Q: The target is a DUF3768 domain-containing protein from Alphaproteobacteria: MTNDTAQRTEATRRLNEQARSNPGIACRANITIGFQSLSDADRIGALSQIIAFTDFTGENDPHGEQDFGAVYRLASGEWTQQRPQDDKQISETVFWKIDYYDNALEFGSDAPWDASKTTRVMTIMLASEY

The starting binder is a nanobody, numbered sequentially along its chain: QLQLQESGPGLVKPSETLSLTCTVSGGSINGDYYAWSWIRQPPGKGLEWIGHIIVIEFSKYNPSLENRVTISVDTSKNQFSLKLSSVTAADTAVYYCARAHLRRFDEGDYDYRGQGTLVTVSS

A model of the two together, with the target as the first chain:
């Protein structure tokens, strides 16, 4: 991996961390109809886990950009970013993702590592909406 | 490194069910960050998405095919399968299994795809 590529990937990751941690401030938030249909408690619970999200691995984040993740509602009603071993404990799954647009919001950004040329949009959606 | 391999009959009679299996090696089919997809390319045409499954949550199908399609997973064998019922000559195509990370699913970017298998529907 070249030094330039690694630097750009790390810069992209840092910008994504800022966007995820500060939705609506460091990114534009895009909330789907499915997510909006959840109760207030569920939306707050899911968002709290997204803001604090750290569950990245080489398998789930192979490019190192930290731009996608899943959070789960347990049968208890609690939300977690740690996937339970038993699928039956999961009563809802929410995905979050960050997309990189040019500042006109017309095309994908050519420079996701450069905040001055990139507008980040974070989408929060139900897994069932894929 | 992950590899996908399609298997199944290359010749299917009209009105019967096309059945294919994708064997995944070099990685696990378990996980919620990937869609496991079936796509096909009829002769002289572009790629057509048939459907996908996210192992633990749900399957989703192309609306034009959904009445005839079942996609299922067998995690113990690290495999997923396609069944397409009531086939006609229009279902003749090269069939591929593929994986897409959900972060870029809308872009049609498959990070791994099988080599494809020709299925011919003929009397």
């Amino acid at each position: 991996m070249t030094n330039d590529t690694a630097q750009r990937t790390e810069a992209t990751r840092r910008l994504n961390e800022q966007a995820r941690s500060n939705p609506g401030i460091a990114c534009r938030a895009n909330i789907t109809i499915g997510f909006q249909s959840l109760s207030d408690a569920d939306r707050i619970g899911a968002l709290s886990q997204i803001i604090a999200f750290t569950d990245f691995t080489g398998e789930n984040d192979p490019h190192g950009e930290q731009d996608f993740g899943a959070v789960y509602r347990l049968a208890s009603g609690e939300w977690t970013q740690q996937r339970p071993q038993d699928d039956k404990q999961i009563s809802e799954t929410v995905f979050w993702k960050i997309d990189y647009y040019d500042n006109a919001l017309e095309f994908g950004s050519d420079a996701p590592w450069d905040a001055s040329k990139t507008t980040r949009v974070m989408t929060i959606m139900l897994a069932s909406e894929y | 490194q992950l590899q996908l391999q399609e298997s199944g009959p290359g010749l299917v009679k009209p009105s019967e069910t096309l059945s294919l299996t994708c064997t995944v090696s070099g990685g696990s089919i378990n996980g919620d960050y990937y869609a496991w997809s079936w796509i096909r390319q009829p002769p002289g045409k572009g790629l057509e998405w048939i459907g996908h499954i996210i192992v633990i949550e749900f399957s989703k199908y192309n609306p034009s095919l959904e009445n005839r399609v079942t996609i299922s997973v067998d995690t113990s064998k690290n495999q997923f399968s396609l069944k397409l019922s009531s086939v006609t000559a229009a279902d003749t195509a090269v069939y591929y299994c593929a994986r897409a990370h959900l972060r870029r699913f809308d872009e049609g970017d498959y990070d791994y795809r099988g080599q494809g298998t020709l299925v011919t529907v003929s009397s």

Where do they meet?

A: The nanobody's three CDR loops cover target strands carrying Phe68, Tyr72 and Phe95, an acidic loop running from Glu59 to Asp67, and the terminal Tyr130. All structures and outcomes here are computed, not measured.

Q: How does the binder fare with p.Tyr33Leu and p.Leu102Trp?

A: Tyr33 in CDR1 lies against target Asn60, Phe68, Gly69 and Ala70, hydrogen-bonding to Ala70's backbone. Leu102 in CDR3 nestles among target Phe68, Phe95 and Tyr130. The variant ranks far worse than the start, which remains the incumbent, or best design so far. No reliable pose emerges to explain why.

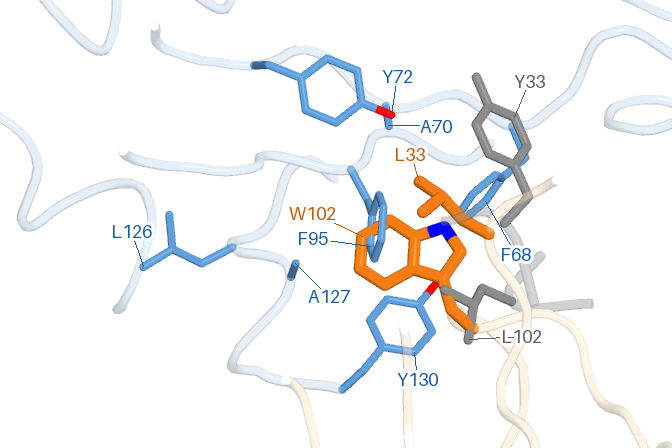
Binder p.Tyr33Leu and p.Leu102Trp are overlaid on the earlier pose, with old side chains gray, new ones orange, and target residues, including Phe68, Phe95 and Tyr130, blue. Throughout, dashed lines are the polar contacts of just the one model drawn; the text goes by what most predictions agree on, which may be fewer bonds.

Q: What about p.Tyr33Phe with p.Arg103Tyr?

A: Tyr33 supplies that backbone bond, while Arg103 in CDR3 touches target Phe68 and forms a salt bridge with Asp67. The pair is predicted to impair binding severely. Lost polar contacts may contribute, but the binder's placement is uncertain.

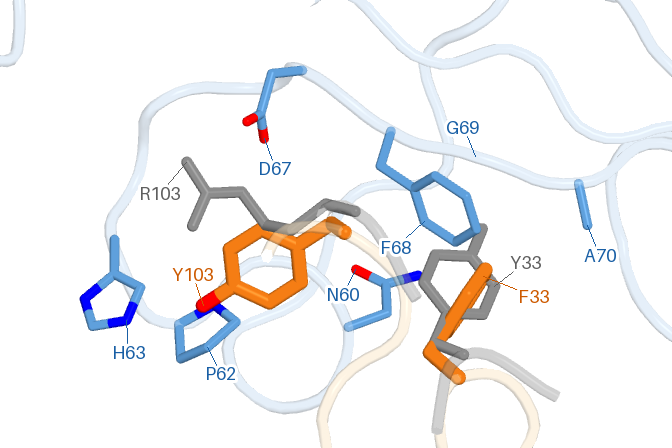
Binder p.Tyr33Phe and p.Arg103Tyr appear with target Asp67, Phe68 and Ala70.

Q: And p.Asp106Arg with p.Glu107Pro?

A: Neither original CDR3 residue touches the target consistently. This variant ranks far worse and has no dependable pose. Contacts don't explain it, though charge reversal or a rigid proline could disturb the loop.

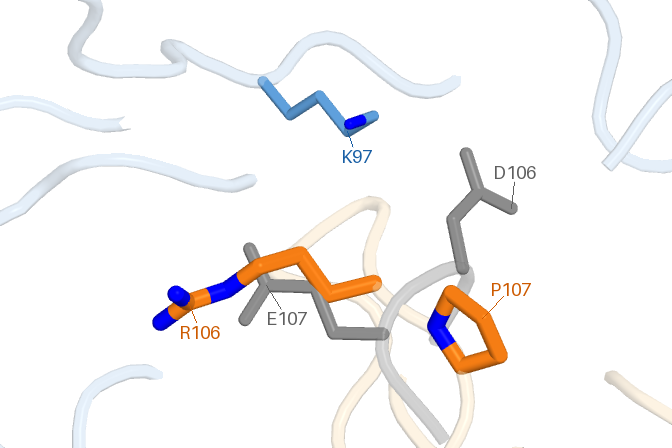
Binder p.Asp106Arg and p.Glu107Pro are shown with target Lys97.

Q: What do p.Tyr33Ala and p.His52Ala do?

A: Tyr33 covers the patch around target Phe68, whereas His52 in CDR2 has no steady partner on the target. A much weaker binder is expected. Its pose is unresolved, and removing either ring could be responsible.

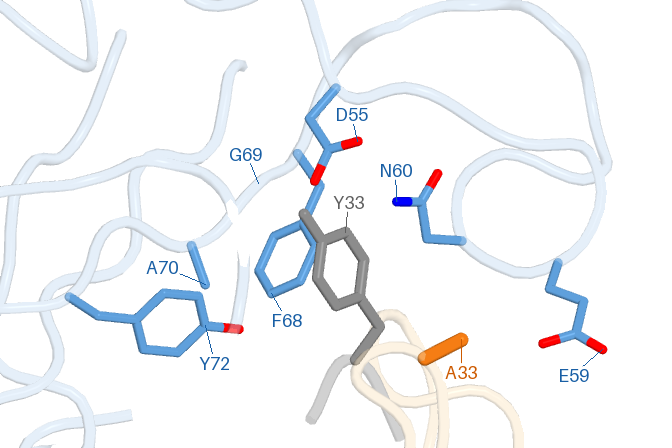
Binder p.Tyr33Ala appears with target Asn60, Phe68 and Ala70.

Q: How about p.Glu57Phe alone?

A: Glu57 in CDR2 makes no lasting target contact. The variant ranks worse. Without a trustworthy pose, it is only a guess that this loop position accommodates bulk poorly.

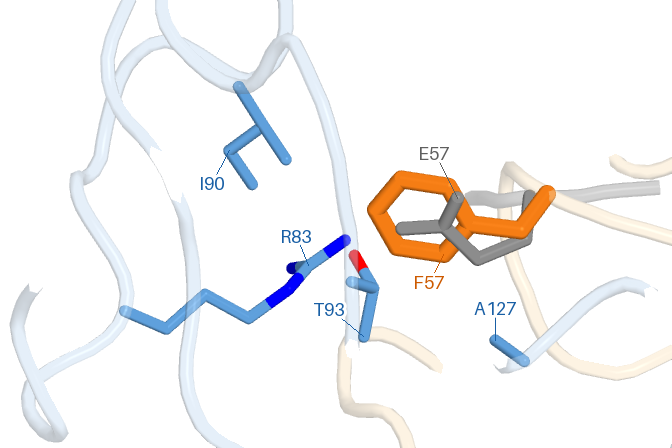
Binder p.Glu57Phe is drawn with target Ile90, Thr93 and Ala127.

Q: What happens with p.Asp32Leu and p.Leu102Ile?

A: Asp32 in CDR1 hydrogen-bonds to target Tyr72 and pairs with the charge of Arg83, while binder Leu102 sits among the target's aromatic rings. These mutations are predicted to impair binding greatly. The complex is uncertain, leaving lost charge and altered branching as possible causes.

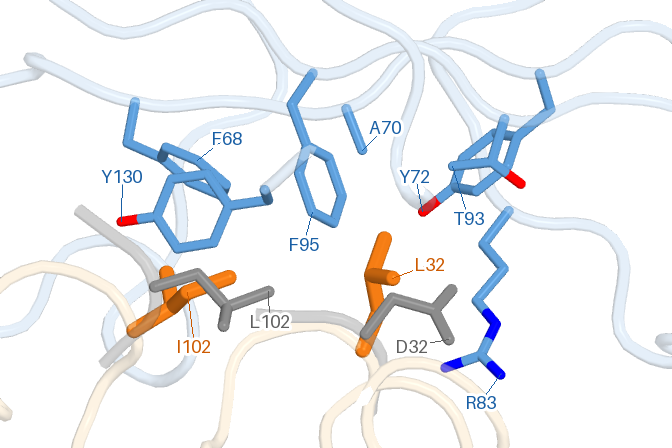
Binder p.Asp32Leu and p.Leu102Ile appear with target Tyr72, Arg83 and Phe95.

Q: And p.Asp32Gln with p.Arg103Trp?

A: The original residues form salt bridges with target Arg83 and Asp67, respectively. The variant ranks far worse than the start. Neutral replacements cannot keep those bridges, but there is no convincing pose to show which change matters.

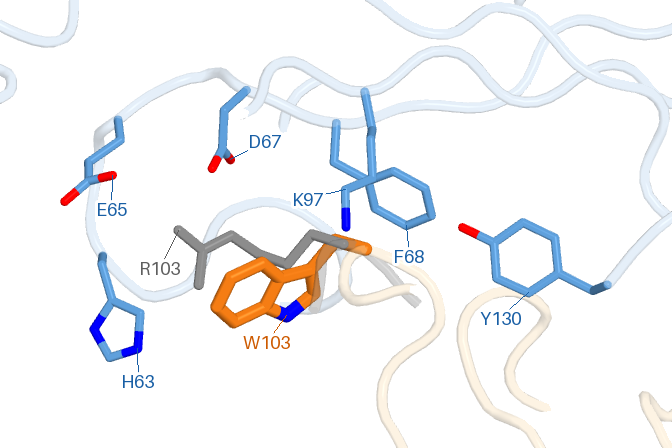
Binder p.Arg103Trp is shown with target His63, Asp67 and Phe68.

Q: What does p.Glu57Gly do?

A: It removes the CDR2 glutamate that lacks a steady target partner. This ranks better and becomes the incumbent. Glycine makes no steady contact either, but binder Ile54 now rests against target Tyr130. A smaller, more flexible residue may let the loop settle closer.

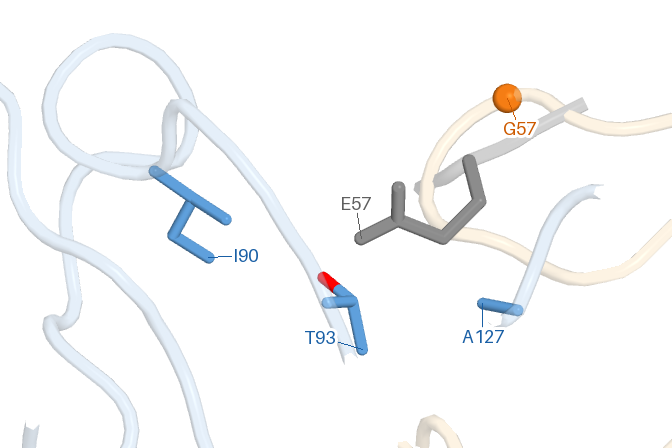
Binder p.Glu57Gly is drawn with target Ile90, Thr93 and Ala127.

Q: On that background, what about p.Tyr33Ile and p.Phe58Gln?

A: Tyr33 spans the patch from target Asn60 to Ala70, and Phe58 in CDR2 leans on target Ala127 and Ser128. The result is expected to be a weaker binder. Ile33 retains only target Asn60 and Phe68, while Gln58 hydrogen-bonds to the backbone of target Ser128. The pose shifts, and binder Asp32 loses its packing against target Arg83. Isoleucine's shorter reach may be the cause, though the mutations aren't separated.

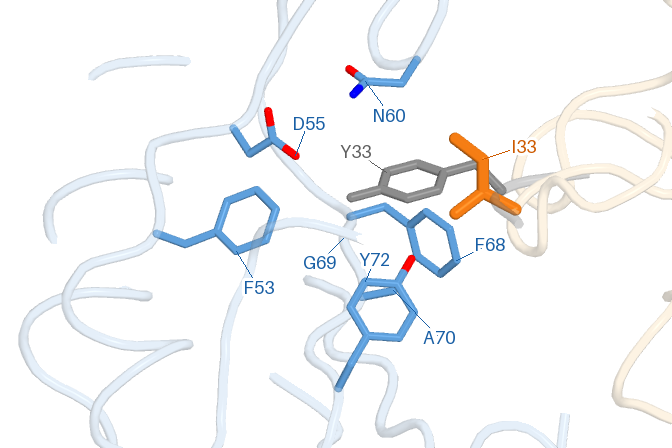
Binder p.Tyr33Ile appears with target Asn60, Phe68 and Ala70.

Q: How do p.Gly31Asn and p.Phe58Thr fare?

A: Gly31 in CDR1 has no regular target contact, while Phe58 meets the target helix at Ala127 and Ser128. Together the mutations are predicted to improve binding greatly, and both join the incumbent. Asn31 hydrogen-bonds to target Glu59, Thr58 touches target Ser128, and binder Ile56 reaches target Phe95. The gain could come from the new bond, a closer CDR2 fit, or both.

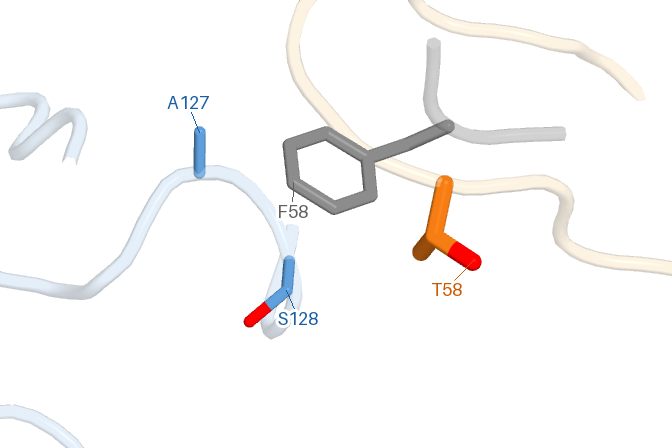
Binder p.Phe58Thr is shown with target Ala127 and Ser128.

Q: What if p.Gly57Glu restores the glutamate?

A: Gly57 now just grazes target Ala127 and Ser128. The reversal ranks worse, so glycine stays. Glu57 presses against both residues, but binder Ile56 loses target Phe95. A side chain here seems to hinder more useful packing by its neighbors, which would also fit the phenylalanine result.

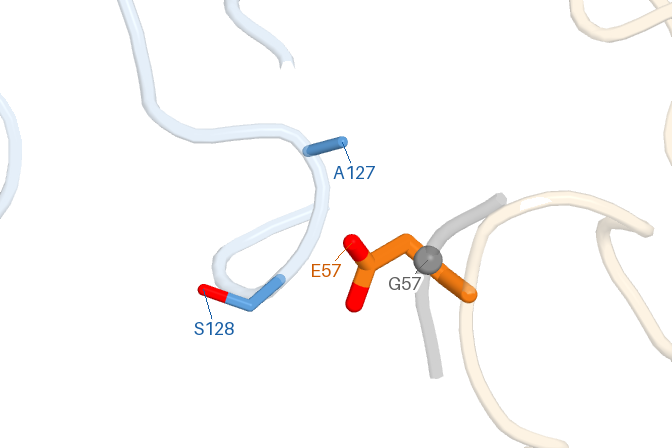
Binder p.Gly57Glu is drawn with target Ala127 and Ser128.

Q: And p.Tyr33Phe by itself?

A: Tyr33 still combines ring packing with a hydrogen bond to the backbone of target Ala70. Removing its hydroxyl is predicted to impair binding. Phe33 keeps the same packing partners but loses the bond, and binder Asp32 and Ile56 no longer pack against target Arg83 and Phe95, respectively. The hydroxyl probably helps position the wider interface.

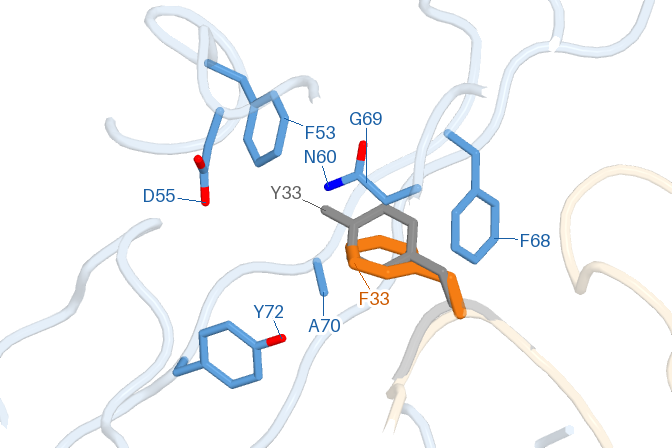
Binder p.Tyr33Phe appears with target Phe68, Gly69 and Ala70.

Q: What follows from p.Arg104Gly?

A: Arg104 in CDR3 has no persistent target contact in the incumbent. The variant ranks worse. Gly104 has none either, but binder Arg103 approaches the like charge of target Lys97, and binder Ile56 and Lys60 lose contacts. New contacts with target Glu59 apparently don't compensate. Glycine may loosen a loop that needs to hold its shape.

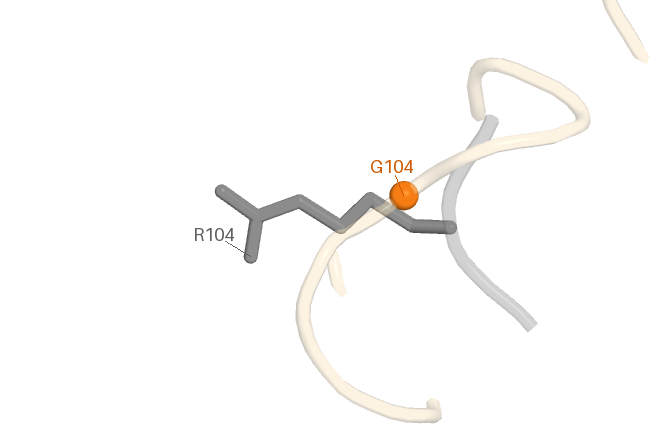
Binder p.Arg104Gly is shown with the old binder overlaid on the new pose and no target residue close enough to draw.

Q: How about p.Tyr34Asn?

A: Tyr34 in CDR1 hydrogen-bonds to the backbone of target Glu59. This variant is expected to be a far weaker binder. Asn34 makes no steady contact, probably because it is too short. Binder Asn31 also loses its bond to target Glu59, and binder Tyr33 its packing against target Ala70, suggesting that Tyr34 helps seat the whole loop.

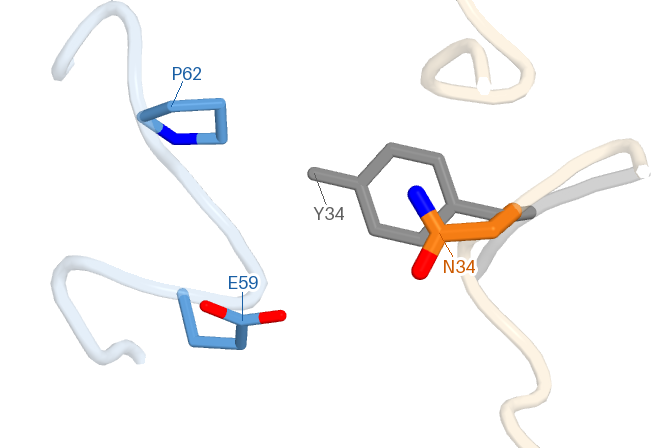
Binder p.Tyr34Asn is drawn with target Glu59 and Pro62.

Q: What about combining p.Asp32Gln and p.Leu102Ile?

A: Asp32 engages target Tyr72 and Arg83, and Leu102 contacts target Phe68, Phe95 and Tyr130. The combination ranks far worse. Gln32 hydrogen-bonds to both partners but lacks the salt bridge, while Ile102 misses target Phe95. Binder Tyr33 also loses target Gly69 and Ala70. Charge at one position or shape at the other likely matters, but neither is tested alone.

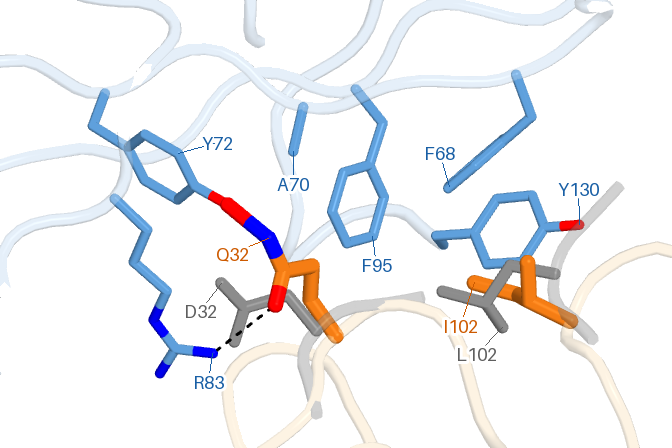
Binder p.Asp32Gln and p.Leu102Ile appear with target Tyr72, Arg83, Phe95 and Tyr130.

Q: And p.Arg103Ser with p.Phe105Val?

A: In the incumbent, Arg103 forms salt bridges with target Glu65 and Asp67, hydrogen-bonds to His63 and touches Phe68. Binder Phe105 only brushes target Tyr130. The pair is predicted to improve binding and is carried forward. Both new residues make only glancing contact. However, binder Thr58 takes over from Lys60 in packing against target Tyr130 and bonding to its backbone, and binder Ile56 gains target Ala127. Smaller CDR3 side chains may let CDR2 fit better, and salt bridges can yield little once the cost of shedding water is paid. Neither mutation can be credited separately.

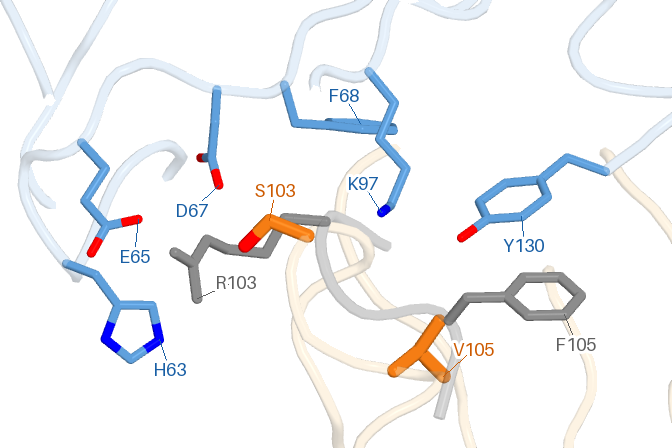
Binder p.Arg103Ser and p.Phe105Val are shown with target His63, Glu65, Asp67 and Tyr130.

Q: Which design ranks best overall?

A: The one carrying p.Gly31Asn, p.Glu57Gly, p.Phe58Thr, p.Arg103Ser and p.Phe105Val. It ranks far better than the start and has a confidently predicted interface. Its sequence is: QLQLQESGPGLVKPSETLSLTCTVSGGSINNDYYAWSWIRQPPGKGLEWIGHIIVIGTSKYNPSLENRVTISVDTSKNQFSLKLSSVTAADTAVYYCARAHLSRVDEGDYDYRGQGTLVTVSS

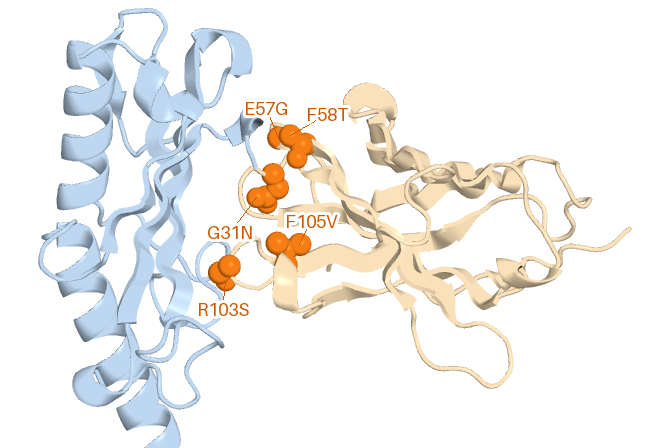
The whole final complex shows the target in pale blue and the binder in pale orange, with side chains that differ from the start as orange spheres.

Q: What does this target want from a binder?

A: In CDR1, the predictions favor tyrosines at 33 and 34, long enough to hydrogen-bond to the target backbone at Ala70 and Glu59. Single mutations support both. They also favor an acidic Asp32 facing target Arg83, and a hydrophobic Leu102 among target Phe68, Phe95 and Tyr130, though that evidence comes from paired mutations. Binder His101, never varied, adds contacts with target Asn60, Pro62 and Phe68.

In CDR2, they favor glycine at 57 and, alongside Asn31, a compact threonine at 58, with binder Ile54 and Ile56 meeting target Tyr130 and Phe95. Smaller residues at 103 and 105 are favored as a pair, and in that setting binder Arg104 forms a salt bridge with target Glu65.

The predictions argue against trimming the CDR1 tyrosines, putting a large side chain at 57 or glycine at 104, and placing arginine and proline together at 106 and 107. Even positions with no steady target contact can matter to predicted binding.